The target is Enhancer of rudimentary homolog, from Chloropicon.

Target sequence: MERKHTIVLLQPASNKATRTYMDFETVSSAMDGICKMFEKKLKELNPTVSTLSYEIEDLNRYIDSLPQLVALVQGQNNAYTPQDKEWIKKRIYVHLRNQAS

Starting minibinder: QSNLPPPDPNNPFDFRYNDEAWKIFKDMFADFSDELKIELLAKAAKRGDKQLVYWIAIGMSKEQLLKFIEKYGDDKDIDSFIIKEIKEIIKQQ

This is the structural model for those sequences.
């Protein structure tokens, strides 16, 4: 388990006042946090469904629909590197693939 | 394969690899409320992440930093050296 403190900066709606952050001890937990945010949105839209099911493409569309999303990832020298939506989508794919063994 | 020089270690905004993401960070942080800025600075300070502390603090006003010091200046979970660094940033404003 690699400890890379990861800060997710997001604007979940068009109003800039919704801008906020989440932070996590690892990249994996940050990717999971983004997935959980999408899953919560999906549950709100489908309240009668007891088991959620979605394709990676649905999650990617959700990420692209966010007005802003960036991750600050702590490197080996404690410097933080910002990462964009394309990087995040790739890391989520790896995260989900590793869980679906 | 690349003929470009390596990223400048003294310029955290070297735009060759992360320009768009840094612009988004700066734009978003500027719109955070005082409380969100202060909370993020406290999280970085409690982690001992000196570089992140610096980047957050330089994006805050003197008034916001003074509020941070009022709330966290004596916090036992924050290294006193980090509090000193933030006070130095306040003085330079």
């Amino acid at each position: 388990m690699e400890r890379k403190h990861t800060i997710v900066l997001l604007q979940p709606a068009s109003n800039k006042a919704t801008r906020t952050y989440m932070d996590f001890e690892t990249v994996s937990s940050a990717m999971d946090g983004i997935c959980k945010m999408f899953e919560k949105k999906l549950k709100e839209l489908n309240p009668t469904v007891s088991t959620l099911s979605y394709e990676i493409e649905d999650l990617n569309r959700y990420i692209d629909s966010l007005p802003q999303l960036v991750a600050l990832v702590q490197g080996q020298n404690n410097a933080y590197t910002p990462q964009d939506k394309e990087w995040i989508k790739k890391r989520i794919y790896v995260h989900l693939r590793n869980q679906a063994s | 394969q690349s003929n470009l020089p390596p990223p400048d270690p003294n310029n955290p905004f070297d735009f060759r690899y992360n320009d768009e993401a840094w612009k988004i960070f700066k734009d978003m942080f500027a719109d955070f409320s005082d409380e969100l800025k202060i909370e993020l600075l406290a999280k970085a300070a409690k982690r001992g992440d000196k570089q992140l502390v610096y980047w957050i603090a330089i994006g805050m006003s003197k008034e916001q930093l003074l509020k941070f010091i009022e709330k966290y200046g004596d916090d036992k979970d924050i290294d006193s050296f980090i509090i000193k660094e933030i006070k130095e940033i306040i003085k330079q404003q």

All structures here are models, and every effect on binding is a computed estimate that has not been tested by experiment.

## Mutant 1: F32H

The binder's Phe32 sits in the loop after helix 1 and lies against the target's Arg19, Thr20 and Tyr21. With histidine there, predicted binding is sharply reduced, and the complex can no longer be modeled reliably. The smaller, more polar ring probably makes a poor substitute for phenylalanine on this surface.

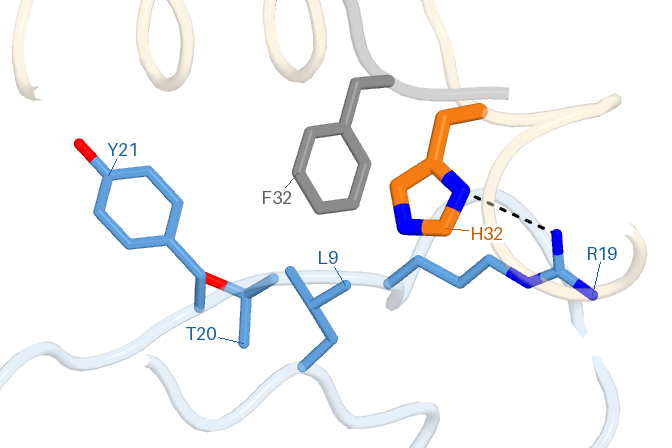
F32H beside the target's Leu9, Arg19, Thr20 and Tyr21, with the old side chain gray, the new one orange and target residues blue. Here and below, any dashes link polar atoms that lie close in one sampled model; some don't hold up in repeat predictions, and the text doesn't count them.

## Mutant 2: K43E

Lys43, on binder helix 2, rests on the target's Tyr21 and forms a salt bridge with its Asp23. The charge reversal scores below the incumbent, the best design so far. Glutamate loses the Tyr21 contact and sits against Asp23, so repulsion likely replaces attraction.

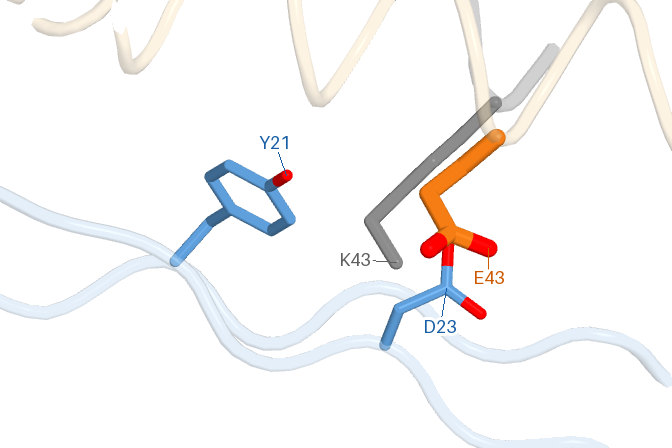
K43E with the target's Tyr21 and Asp23.

## Mutant 3: K43H

Histidine now replaces the same lysine between the target's Tyr21 and Asp23. This mutant ranks far lower than the incumbent. His43 touches and hydrogen-bonds to Tyr21, but the salt bridge is gone. Both substitutions suggest that a long, positive side chain suits the site, although the contacts don't explain why histidine costs so much.

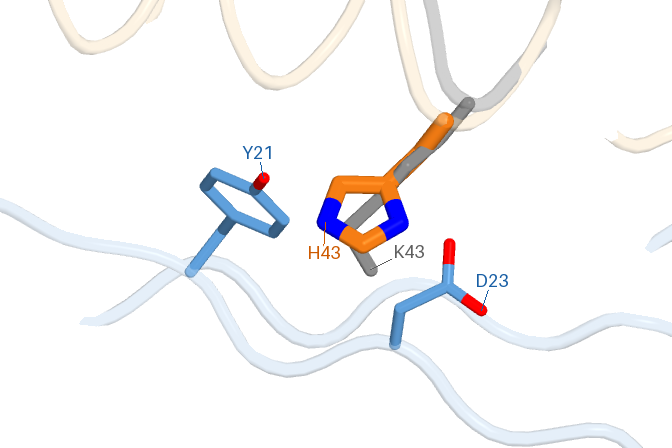
K43H with the target's Tyr21 and Asp23.

## Mutant 4: D31A and R47Q

Asp31, on binder helix 1, pairs with the target's Arg19. Arg47, on helix 2, pairs with the target's Glu25 and leans on its His5. Neutralizing both is predicted to diminish binding severely, and no trustworthy pose emerges. Losing the salt bridges is a plausible cause, but the two mutations' shares cannot be separated.

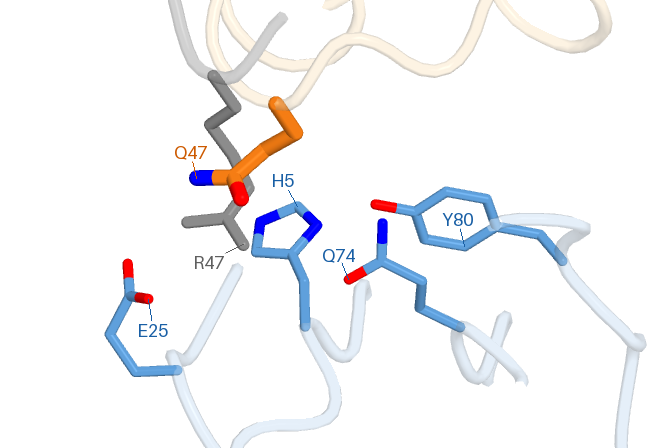
R47Q with the target's His5, Glu25, Gln74 and Tyr80, the mutant overlaid on the earlier design's pose.

## Mutant 5: F25D and R47L

Phe25, on binder helix 1, covers the target's Leu9 and Leu72, while Arg47 meets the target's His5 and Glu25. Changing them to aspartate and leucine is predicted to be very harmful, and the binder's placement becomes uncertain. A carboxylate against two leucines should be costly, though the mutant also gives up the arginine's charge.

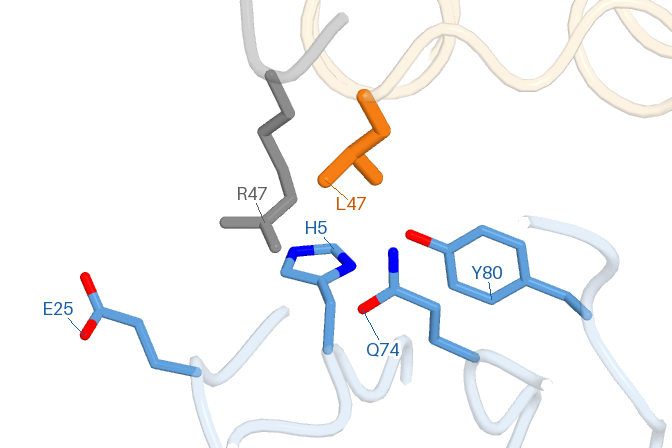
R47L, from the double mutant, with the target's His5, Glu25, Gln74 and Tyr80.

## Mutant 6: R47L

Here leucine alone replaces the arginine that reaches the target's His5 and Glu25. Predicted binding is reduced. Leu47 still touches His5 but cannot pair with Glu25, which suggests that the charge matters. The drop is smaller than in the preceding mutant, so F25D probably added damage of its own.

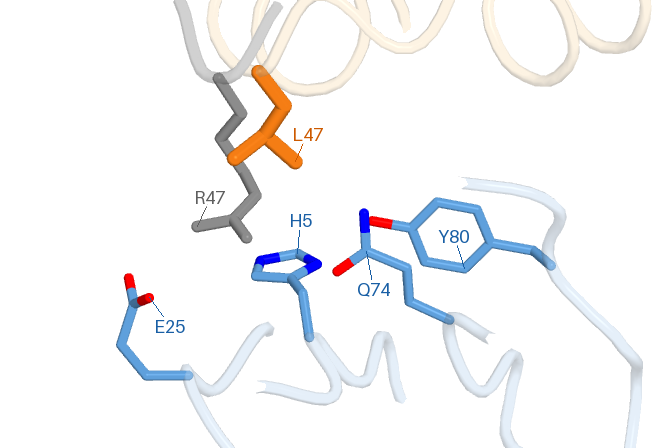
R47L with the target's His5, Glu25, Gln74 and Tyr80.

## Mutant 7: F32Y

This mutation adds a hydroxyl to the binder ring that lies on the target's Arg19, Thr20 and Tyr21. It ranks lower than the incumbent. Tyr32 hydrogen-bonds to the Thr20 backbone and reaches the target's Leu9, but leaves Tyr21, and the binder's Asp31 stops packing against Arg19. The new bond apparently doesn't repay the rearrangement. As with histidine, a more polar ring does less well than phenylalanine.

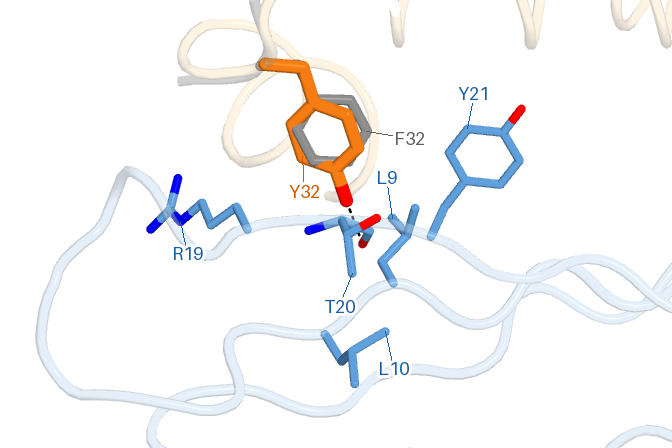
F32Y with the target's Leu9, Leu10, Arg19, Thr20 and Tyr21.

## Mutant 8: D49V

Asp49, in the loop between binder helices 2 and 3, hydrogen-bonds to the target's Gln74 and Tyr80. With valine, predicted binding is essentially unchanged, and the incumbent stays. Val49 trades those bonds for contact with the target's Asn78. They may be worth little, as is common where water can compete.

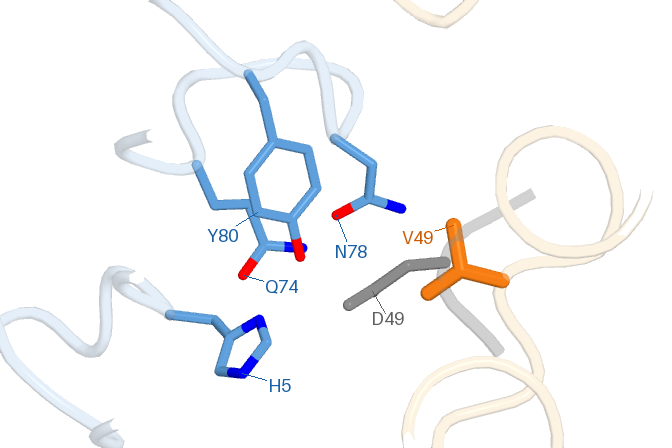
D49V with the target's His5, Gln74, Asn78 and Tyr80.

## Mutant 9: M28L

Met28 projects from binder helix 1 onto the target's Leu9, Leu10, Arg19 and Gln68. Leucine is predicted to boost binding, and this mutant becomes the incumbent. Leu28 keeps those neighbors, adds the target's Gln11, and makes a backbone hydrogen bond to Arg19. Elsewhere, the binder's Asp31 gains a salt bridge to the target's Lys16, while its Lys43 loses the one to Asp23. A branched, less flexible side chain may seat this helix more snugly.

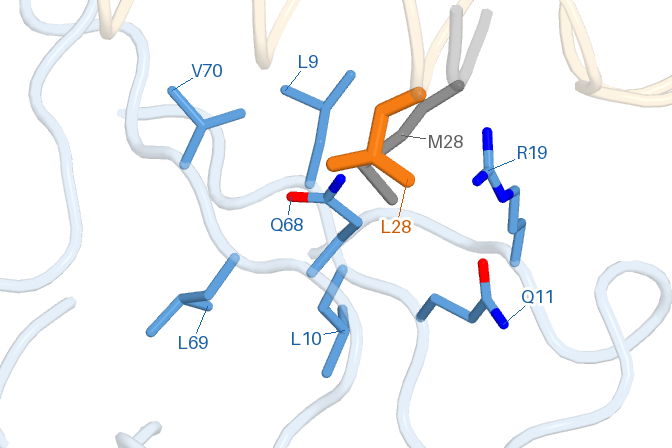
M28L among the target's Leu9, Leu10, Gln11, Arg19, Gln68 and Val70.

## Mutant 10: L36Q

Leu36, on binder helix 2, lies against the target's Tyr21. Glutamine there scores far below the new incumbent. Gln36 still touches Tyr21 and hydrogen-bonds to the target's Thr20, and the Lys43 bridge to the target's Asp23 returns, but the binder's Glu39 loses its hydrogen bond to Tyr21. The tyrosine ring likely prefers nonpolar cover, which the added polar contacts cannot replace.

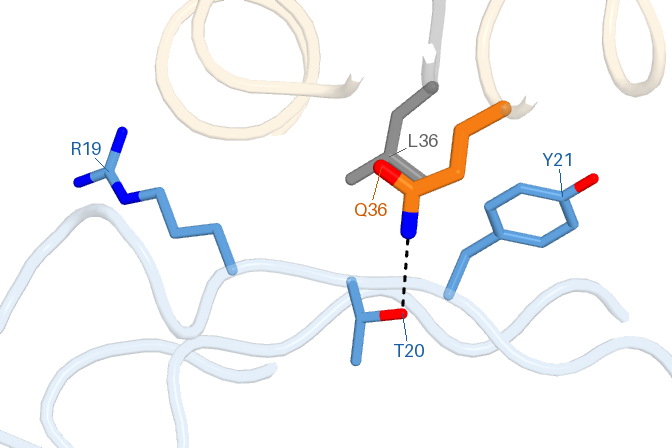
L36Q with the target's Arg19, Thr20 and Tyr21.

## Mutant 11: I24Y

Ile24, on binder helix 1, makes a hydrophobic contact with the target's Val70. Predicted binding is greatly reduced by tyrosine. The ring still meets Val70; the binder's Asp27 loses a salt bridge to the target's Arg19, and its Lys43 regains the one to Asp23. That exchange hardly explains so large a drop, but tyrosine may simply be too bulky here.

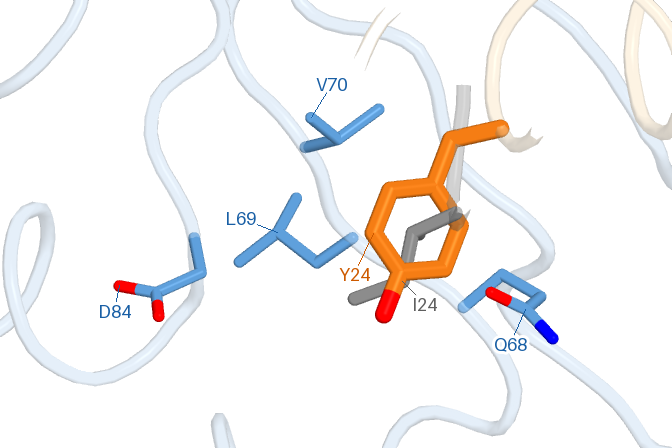
I24Y with the target's Gln68, Leu69, Val70 and Asp84.

## Mutant 12: L40A

Leu40, on binder helix 2, touches the target's Ile7 and Tyr21. Trimming it to alanine is predicted to be harmful. Ala40 reaches only Tyr21, and the binder shifts. It makes new contacts around the target's Leu72, Tyr80 and Pro82, but Leu28 leaves the target's Leu10 and Asp31 lets go of its Lys16. A methyl group is probably too small to support helix 2 here.

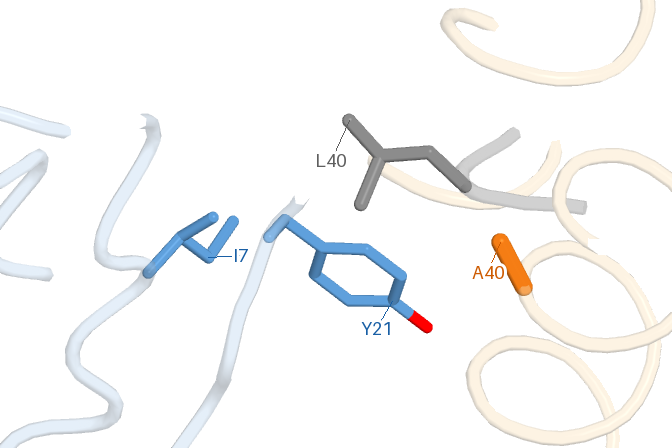
L40A with the target's Ile7 and Tyr21.

## Mutant 13: A21D and D49S

In the incumbent, the binder's Ala21, on helix 1, touches the target's Pro82 and Gln83, and its Asp49 packs against and hydrogen-bonds to the target's Tyr80. With aspartate at 21 and serine at 49, predicted binding is improved, and both mutations are carried forward.

Asp21 keeps the Pro82 contact. Ser49 nestles against the target's Asn78 and Tyr80 and hydrogen-bonds to the Asn78 backbone. The pose shifts as well: among other changes, the binder's Leu28 moves from the target's Leu10 to its Val70, and Asp27 loses its salt bridge to the target's Arg19. A small hydroxyl side chain may suit this loop, but neither mutation is tested alone, so neither can take the credit.

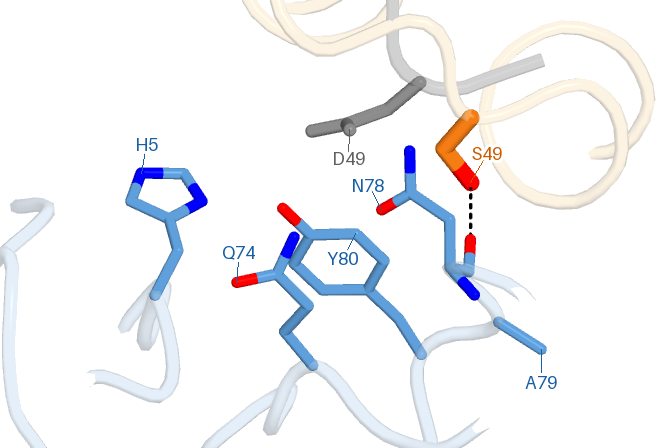
D49S with the target's His5, Gln74, Asn78, Ala79 and Tyr80.

## Mutant 14: L40V

Valine now replaces the binder leucine that spans the target's Ile7 and Tyr21. The mutant scores above the incumbent and takes its place. Val40 touches only Tyr21, while the binder's Trp22 settles onto the target's Leu72, Tyr80 and Pro82. The binder's Asp21, Phe32 and Leu36 lose contact with the target's Pro82, Tyr21 and Thr20, respectively.

Alanine also gave up Ile7, so that contact cannot explain the opposite outcomes. Valine may keep enough bulk to support the helix while letting the tryptophan engage, though the two were tried in different backgrounds.

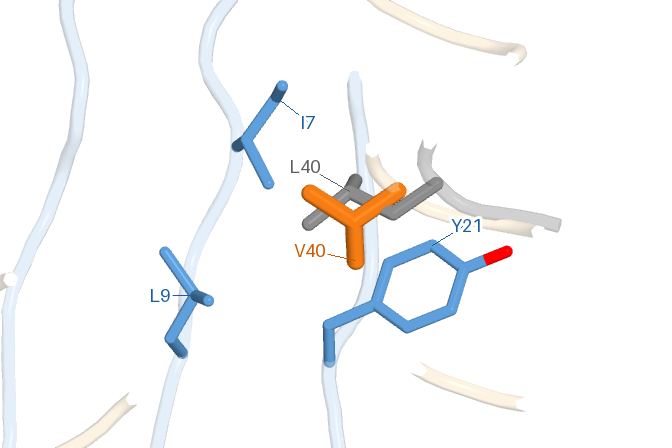
L40V with the target's Ile7, Leu9 and Tyr21.

## Mutant 15: F25H

The binder's Phe25 still covers the target's Leu9 and Leu72. Histidine in its place is predicted to diminish binding. His25 leaves both leucines for the target's Val70, which the binder's Ile24 no longer touches. In keeping with the earlier aspartate, a polar group seems ill suited to this hydrophobic patch.

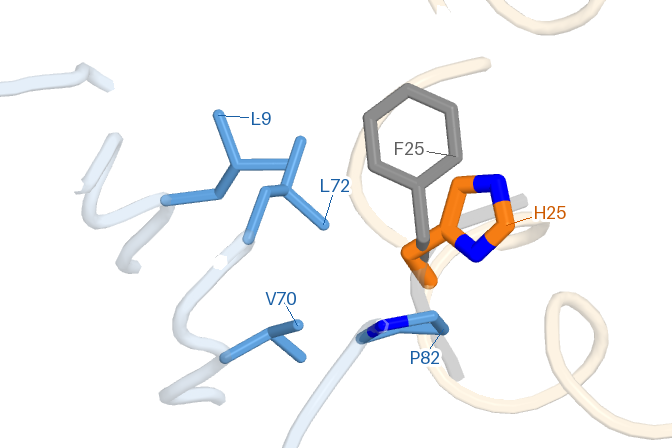
F25H with the target's Leu9, Val70, Leu72 and Pro82.

## Mutant 16: P12L

Pro12, in the binder's N-terminal loop, only grazes the target's Ala79. Leucine is predicted to be harmless but offers no gain, so it is not kept. It makes no consistent contact with the target, as one might expect at the fringe of the interface.

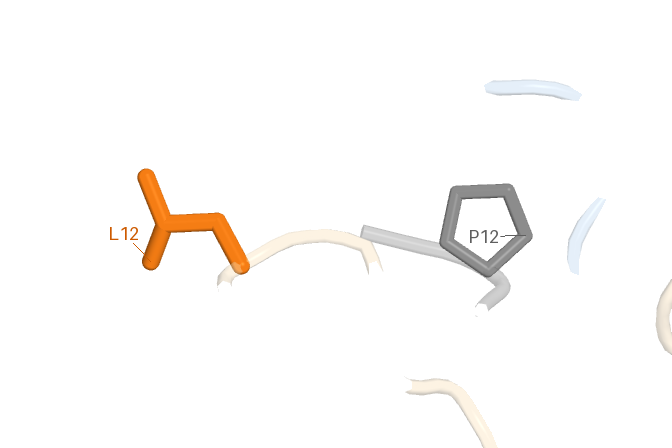
P12L, with the old binder overlaid on the new pose and no target residue near enough to draw.

## Mutant 17: L52I

Leu52, on binder helix 3, rests on the target's Tyr80. Isoleucine ranks about level with the incumbent, which is retained. Ile52 keeps Tyr80 and adds the target's Leu72, while the binder's Leu28 slips off the target's Val70. The site apparently accepts either aliphatic shape.

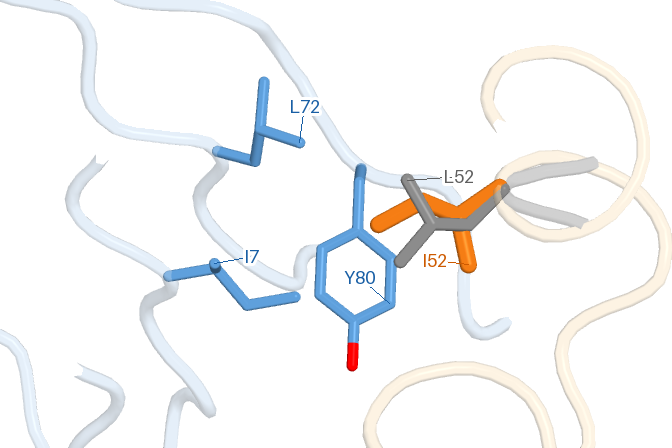
L52I with the target's Ile7, Leu72 and Tyr80.

## What the target wants

The best design is mutant 14, which carries A21D, M28L, L40V and D49S. It ranks far higher than the starting binder, and its interface is modeled with confidence.

Final sequence: QSNLPPPDPNNPFDFRYNDEDWKIFKDLFADFSDELKIEVLAKAAKRGSKQLVYWIAIGMSKEQLLKFIEKYGDDKDIDSFIIKEIKEIIKQQ

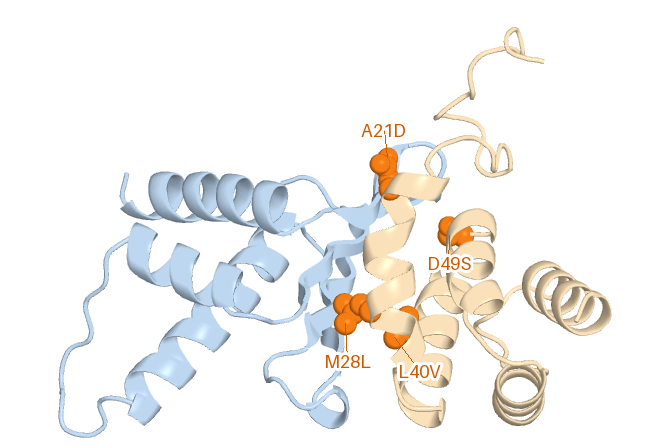
The final complex, with the target pale blue, the binder pale orange and the side chains that differ from the start shown as orange spheres.

The predictions favor nonpolar side chains of the right size against the target's strands. On binder helix 1, that means isoleucine at 24 against the target's Val70, phenylalanine at 25 over its Leu9 and Leu72, and leucine at 28 beside its Leu9 and Gln68. Trp22 also covers the target's Leu72, Tyr80 and Pro82, though it was never mutated. Phenylalanine is preferred at binder position 32, against the target's Arg19 and Thr20, while the target's Tyr21 is best met by leucine at 36 and valine at 40.

Around this core, the models favor complementary charges: the binder's Lys43 opposite the target's Asp23, and its Arg47 opposite Glu25. The binder's Asp31 pairs with the target's Lys16 and Arg19, and Ser49 bonds to its Asn78 backbone, but neither residue's contribution was isolated. Binder positions 12, 49 and 52 tolerate the single substitutions tried.

The predictions argue against more polar residues at binder positions 25, 32 and 36, a bulky ring at 24, alanine at 40, and loss of the positive side chains at 43 and 47. A new hydrogen bond is no guarantee of progress: His43, Tyr32 and Gln36 each make one, and each is predicted to weaken binding.